The starting design is an 86-residue helical minibinder against a probable 2-(5''-triphosphoribosyl)-3'-dephosphocoenzyme-A synthase from Pseudomonadota.

Target sequence: MAEFVPQTLPLQSSTEIAPGISQVIGRAAIRALYGELAFYPKPGLVSPVDNGAHSDMTMATFMRSLFSLRTYFPAITSAGAAGAEFPVLRDLGIEAERRMMAATGGINTHRGAIFNLGLLAASAGRHAAEGLRLDANSICLAIPAFWGRAILGATPAQPHSNGLKATANHGGPGAREEAAAGYPVLRMVALPALRQARTRGHGEDACLAETFFAILAVLNDTNILHRAGRDGLDFVQRESRAWLDRGGAGHPSWFTSAVRLHRAFCDRRISPGGAADLLSCTLFLDGLEALADRQGVQ

Starting binder: SEDEELRREVKQLAKEISFGAFLRVIGEEADVADWFDDDNAEDIFRDFLDFAEDDLDFSPSRLRRVKRRLRRVFRRRGSSGDFFRR

Here is the predicted structure of the unmutated complex.
Amino acid sequence: MAEFVPQTLPLQSSTEIAPGISQVIGRAAIRALYGELAFYPKPGLVSPVDNGAHSDMTMATFMRSLFSLRTYFPAITSAGAAGAEFPVLRDLGIEAERRMMAATGGINTHRGAIFNLGLLAASAGRHAAEGLRLDANSICLAIPAFWGRAILGATPAQPHSNGLKATANHGGPGAREEAAAGYPVLRMVALPALRQARTRGHGEDACLAETFFAILAVLNDTNILHRAGRDGLDFVQRESRAWLDRGGAGHPSWFTSAVRLHRAFCDRRISPGGAADLLSCTLFLDGLEALADRQGVQ
Amino acid sequence: SEDEELRREVKQLAKEISFGAFLRVIGEEADVADWFDDDNAEDIFRDFLDFAEDDLDFSPSRLRRVKRRLRRVFRRRGSSGDFFRR
């Protein structure tokens, strides 16, 4: 396409993104995905310890997927920094999914992460380009302001995605609605849970467990709805809330009780992929705030 | 406590399995002829090292094992760049 770019860009201030910042933000996204992947105990999901509720996915499958995405996150960050509209971001995500599917031999390992983490990376890139702090709440809330109507209007032409089928059959919001609302689960549940667990002095694996169960207790996870229906989702939310109510990561036997729930999820073929995606997003936003704090100290 | 000891043992096992999975991916990608190019071999394997160090946070001893794996790949492809002499 050799089209001439319009000579006037309306209303834009001249803002220059620091060299390499898209690589830094993109690296934070990859670190977040690896943090979630390497984490155990992680009810129902693939981890280094076992394959969870899956027979066709392994740790190596996810590692191949993760490596295949290494150039996507810098690219979508740069697109966000350039003020790209949602169709541009979507097309980058479609290409990333194609590469992921090729790398895994057709196994969908990270489709939700390409969407959710990609949007957050694009928002972070725009923040950096405008000279704004990489603040987790601001990054989330900018998404509906920039892309919310386009996100909701981009219904797939073929409603074959597991998310759309599950929402139609069982009701409740999906990933597009969470993004268009500015990720209230991340802002109001996951990030506070992570921060509170750290303040209480828990080790990192316990902090991740607390955060994961906090997400599980509230999220309308369409992956669970697809695989296990409303009964499965109700079970997950109820048991996760009970685990938290008994003291969560502060309980002396939290690790063993989380492993027991992992086995219960696997026995019921429950795989909370939506919660995994939001845990990755939580780790990403937390990582960006750490970067912002280091920049502010100088 | 018994719970804390089990937790520590499982965490250590999880780290070893995660590292083994990464070494397996390097081996599998080295067999992909179309994207692996001797002219760009050093850049590609620097990408693997940067990924291992910066994104996966592998220890220095594990990074040495990654380098040995990558050097084996280069020998099979006939590459001999200075990058792998370190």

Helix 1 supplies most of the interface, running from the target's F255 and D205, past P48, to M63 and R64. Helix 2 adds contacts with the target's F67 and Y34. All structures and outcomes here are computed predictions, not measurements. Each step mutates the baseline, the best binder so far.

## Step 1

Q: Binder I17 rests on target P48, while D55 in helix 2 grazes target R31. What does I17Y+D55Y do?

A: The variant is a poorer predicted binder, and the baseline stays. It has no reliable pose. Either tyrosine may be too bulky for its site.

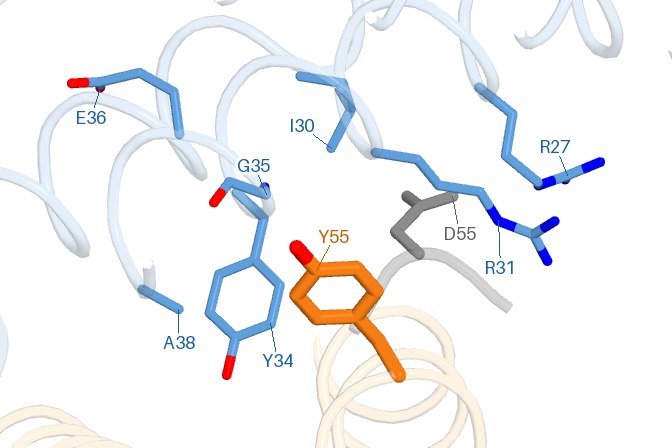
D55Y near target R27, I30, R31 and Y34, with the old side chain gray, the new one orange and target residues blue. Each close-up shows one of several predicted models, with close polar atoms joined by dashes; some don't hold up in repeat predictions, and the text doesn't count them.

## Step 2

Q: Binder A14 touches target P48 and E29 pairs with target R64, while F48 and L56 lie against target F67 and Y34, respectively. How does A14L+E29Y+F48V+L56V fare?

A: It is strongly disfavored by the calculation and discarded. Its placement is uncertain. Enlarging A14, removing a charge and shrinking two hydrophobic side chains could each contribute.

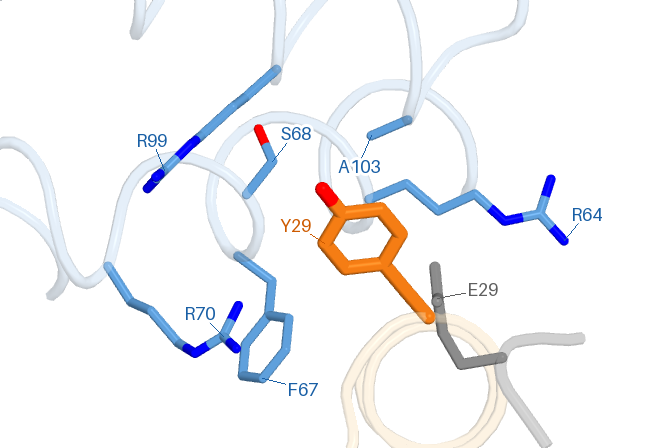
E29Y near target R64, F67 and S68.

## Step 3

Q: Binder R24 in helix 1 only brushes target A60, as D55 does target R31. What follows from R24I+D55Q?

A: The pair makes a poorer predicted binder and is dropped. No dependable pose emerges, and such faint original contacts do not explain the loss.

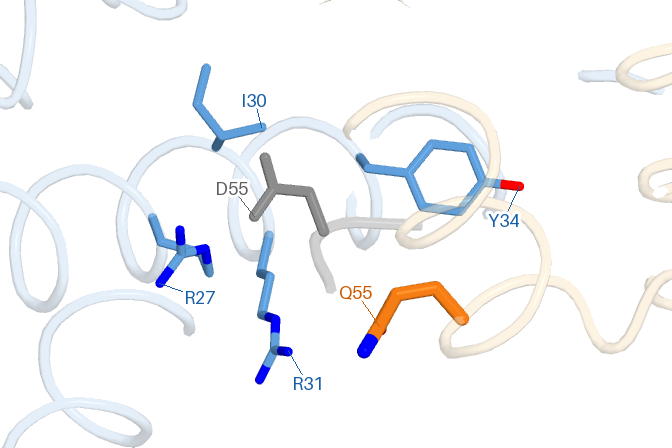
D55Q near target R27, I30, R31 and Y34.

## Step 4

Q: Binder R7 and K11 both form salt bridges with target D205, and R7 also lies against target W254 and F255. What about R7W+K11R?

A: This is a much poorer predicted binder, so the baseline stands. The model cannot place it reliably. Arginine preserves the charge at position 11, making the loss of R7's salt bridge the likelier cause.

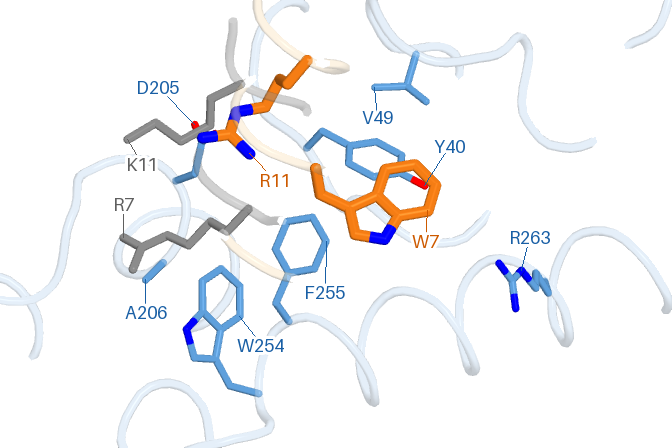
R7W+K11R near target D205, W254 and F255.

## Step 5

Q: Binder V10 sits against target Y40 and F255, and L56 against target Y34. What is the effect of V10E+L56P?

A: The calculation strongly disfavors it, and neither mutation is kept. The pose is unresolved. Glutamate would bring charge into an aromatic patch, while proline could distort helix 2.

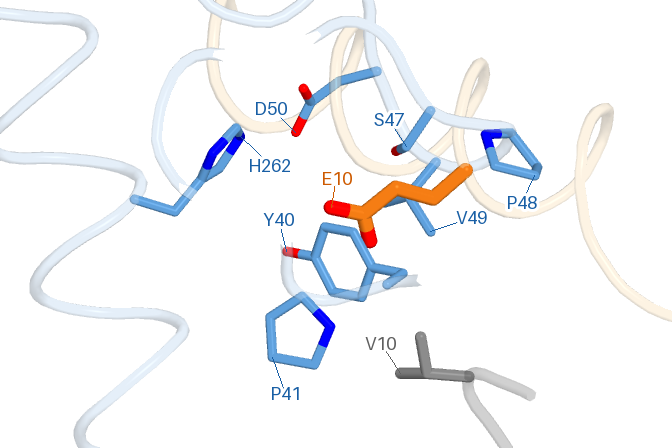
V10E near target Y40, P48 and V49.

## Step 6

Q: Binder D3 touches target S253 and hydrogen-bonds to target T256, including its backbone. K11 pairs with target D205. How does D3R+K11R compare?

A: It is disfavored by the calculation and set aside, with no trustworthy pose. Arginine probably cannot replace aspartate as a short hydrogen-bond acceptor, though D3R is not tested alone.

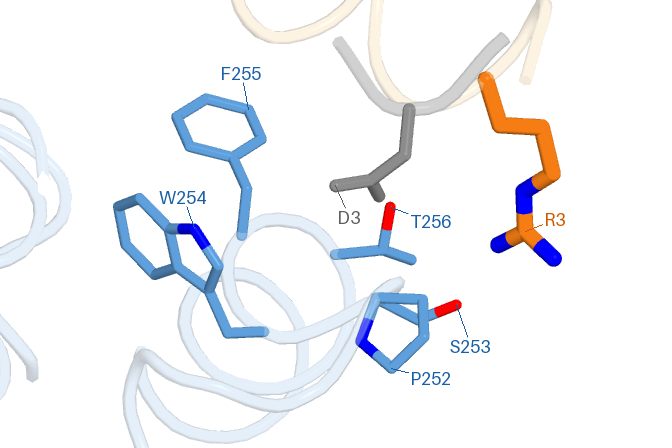
D3R beside target S253, F255 and T256.

## Step 7

Q: Neither binder D43 in helix 2 nor D57 in the following loop keeps a steady target contact. What does D43E+D57E do?

A: It gives a much better predicted binder and becomes the baseline. E57 forms a salt bridge with target R31, while E43 still has no lasting contact. Binder D47 now touches target F67 and pairs with target R70. Glutamate's longer reach and greater helix propensity may help seat helix 2, but the two mutations' contributions cannot be separated.

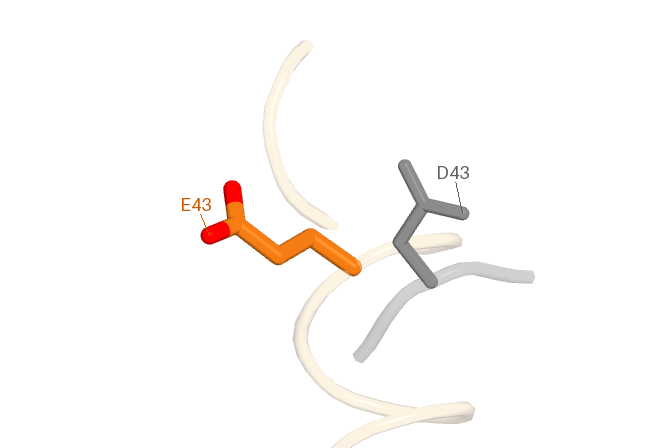
D43E, with no target residue close enough to be drawn.

## Step 8

Q: Binder V25 now contacts target A60, M63 and R64, and F48 rests on target F67. How does V25L+F48L fare?

A: The result is a far poorer predicted binder and is not carried forward. No clear pose is found. Both sites stay hydrophobic, so shape may matter, perhaps through the loss of F48's aromatic ring.

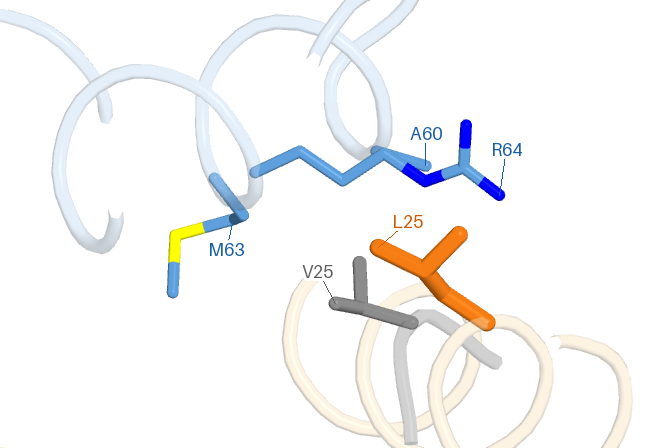
V25L beside target A60, M63 and R64.

## Step 9

Q: Binder loop residue W35 has no steady target contact. D55 now touches target I30 and forms a salt bridge with target R27. What comes of W35G+D55V?

A: The calculation favors it, and both mutations join the baseline. V55 lies against target R27, I30 and Y34, while G35 makes no steady contact. Binder D50 and D54 pair with target R27 and R31, respectively, although K11 loses its hold on target D205.

A compact hydrophobic side chain may suit position 55, with neighboring acids serving the arginines. That fits the earlier tyrosine and glutamine results, but each came with another mutation, and W35G may contribute here.

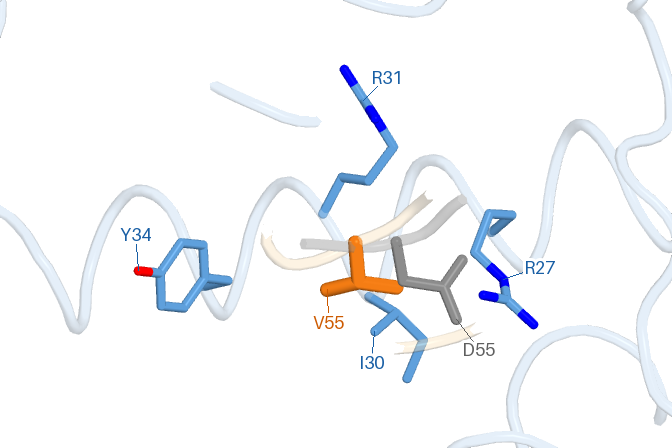
D55V among target R27, I30, R31 and Y34.

## Step 10

Q: Binder K11 grazes target D205, I17 touches target P48, F48 meets target F67, and V55 contacts target R27, I30 and Y34. What does K11Y+I17E+F48M+V55G do?

A: It is heavily disfavored by the calculation and dropped. The binder adopts a different pose. Y11 touches target D205 and hydrogen-bonds to target E204, E17 remains on target P48, M48 moves to target Y34, and G55 loses steady contact. The reduced hydrophobic packing plausibly outweighs the new hydrogen bond.

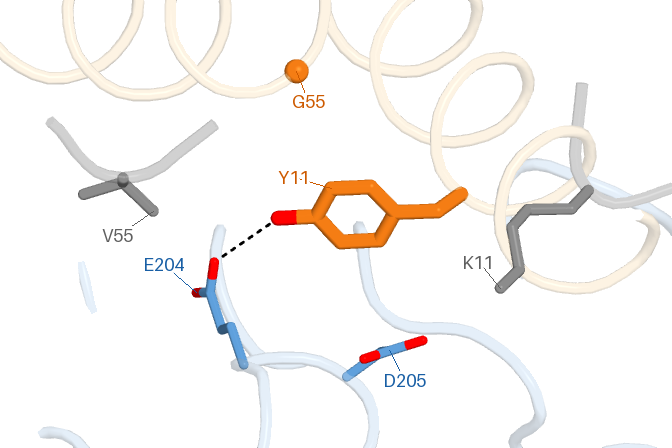
V55G and K11Y, with target E204 and D205 drawn.

## Step 11

Q: In helix 1, binder Q12 and E29 lack steady target contacts. S18 skims target Y34, P48, M59 and M63, and V25 touches target M63 and R64. What about Q12R+S18I+V25L+E29Q?

A: This is a better predicted binder and the new baseline. I18 settles against target Y34, A38 and P48, and L25 extends to target F67, while binder A21 loses target A60. R12 and Q29 make no lasting contact.

Fuller hydrophobic packing is a likely reason, though no mutation is isolated. Since leucine is tolerated at position 25 here, F48L becomes the stronger suspect in step 8.

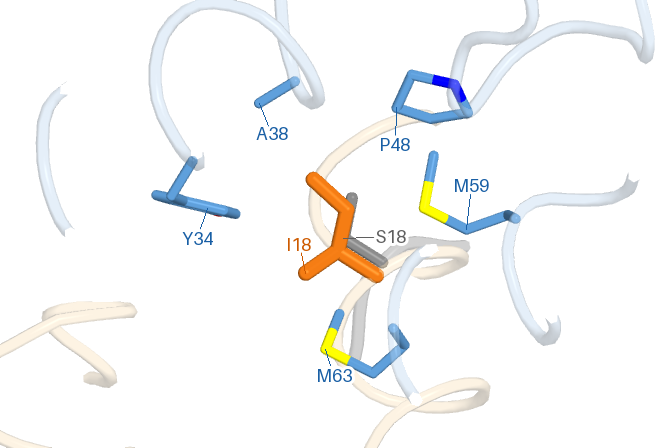
S18I among target Y34, A38, P48, M59 and M63.

## Step 12

Q: Binder K11 again touches target D205, while R76 in helix 3 has no steady target contact. How does K11R+R76K compare?

A: Predicted binding is about the same, and the baseline is retained. R11 forms a salt bridge with target D205, but binder D3 loses contacts with target S253 and F255. These changes may cancel. The result also points toward R7W and D3R as the liabilities in steps 4 and 6.

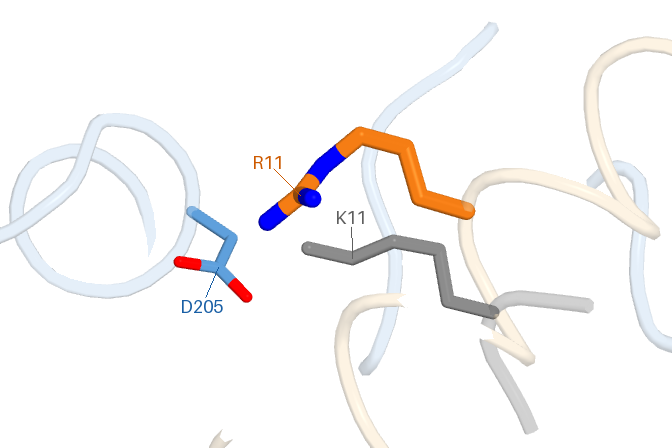
K11R beside target D205.

## Step 13

Q: Binder I17 touches target P48 and M59, and F51 in helix 2 nestles among target I30, L66, F67 and R70. What follows from I17K+F51K?

A: The variant is a much poorer predicted binder and is discarded. The pose shifts, leaving K17 on target P48 and K51 against target Y34. Binder I18 gains target M59 and I44 gains target F67 and R70, but D47 loses target R70 and D54 its packing on target R27. Lysine probably suits F51's hydrophobic, arginine-bordered site badly, though I17K may share the blame.

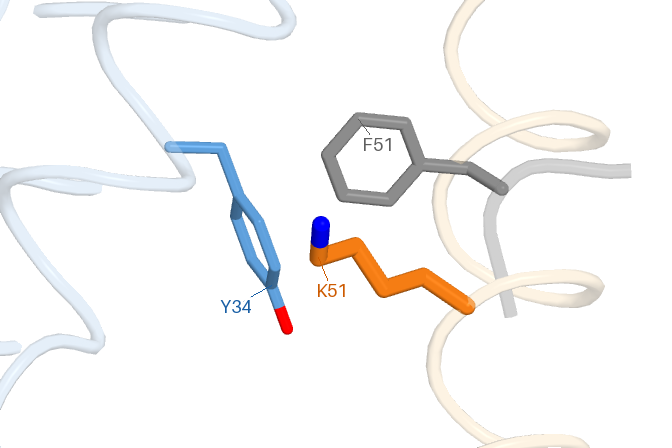
F51K with target Y34.

## Step 14

Q: Binder K11 contacts target D205, while D47 touches target F67 and forms a salt bridge with target R70. What does K11R+D47N do?

A: The calculation shows essentially no preference, so the baseline stays. R11 again pairs with target D205, N47 only brushes target F67 and R70, and binder L25 loses target M63. Because K11R also brought no clear gain in step 12, D47's salt bridge seems dispensable.

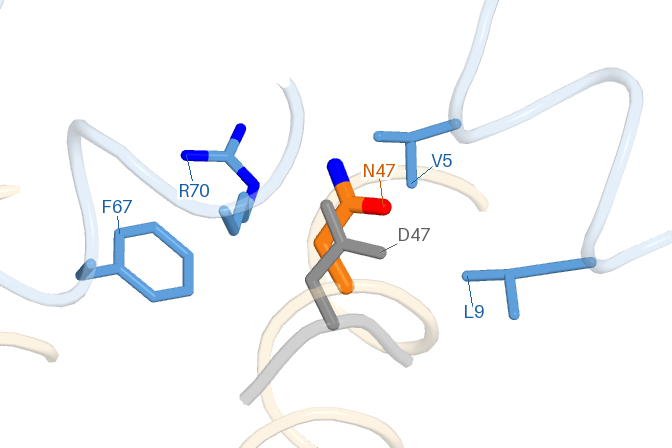
D47N near target F67 and R70.

## The resulting design

The best design comes from step 11 and carries Q12R+S18I+V25L+E29Q+W35G+D43E+D55V+D57E. It is a far better predicted binder than the start, with a confidently modelled interface.

Final binder: SEDEELRREVKRLAKEIIFGAFLRLIGEQADVADGFDDDNAEEIFRDFLDFAEDVLEFSPSRLRRVKRRLRRVFRRRGSSGDFFRR

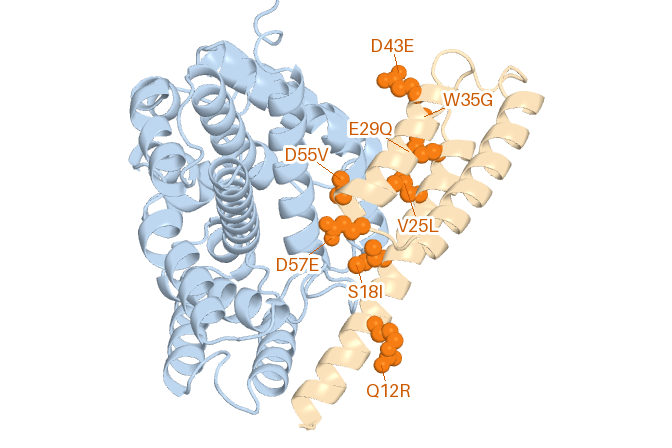
The whole final complex, with the target pale blue, the binder pale orange and side chains that differ from the start as orange spheres.

## What this target wants

The predictions favor a hydrophobic face with polar contacts at its edges, although the evidence comes from combined mutations. On helix 1, binder L6 and V10 cover target F255, and A14, I17 and I18 gather around target P48. Binder A21, F22 and L25 meet target M63. On helix 2, the favored side chains are aromatic at positions 48 and 51, against target F67, and aliphatic at 55 and 56, against target Y34.

At the edges, the predictions favor a short acceptor at binder position 3 for target T256, and arginine at 7 for target D205. Position 11 accepts lysine or arginine. Binder acids E28 and D54 pair with target R64 and R27. Glutamates at 43 and 57 are favored together, although E57's salt bridge does not persist in the final model.

The calculation argues against charge at binder positions 10, 17 and 51, replacing F48's ring, and shortening or kinking helix 2's side-chain-rich end with glycine at 55 or proline at 56. An added salt bridge alone does not guarantee better predicted binding.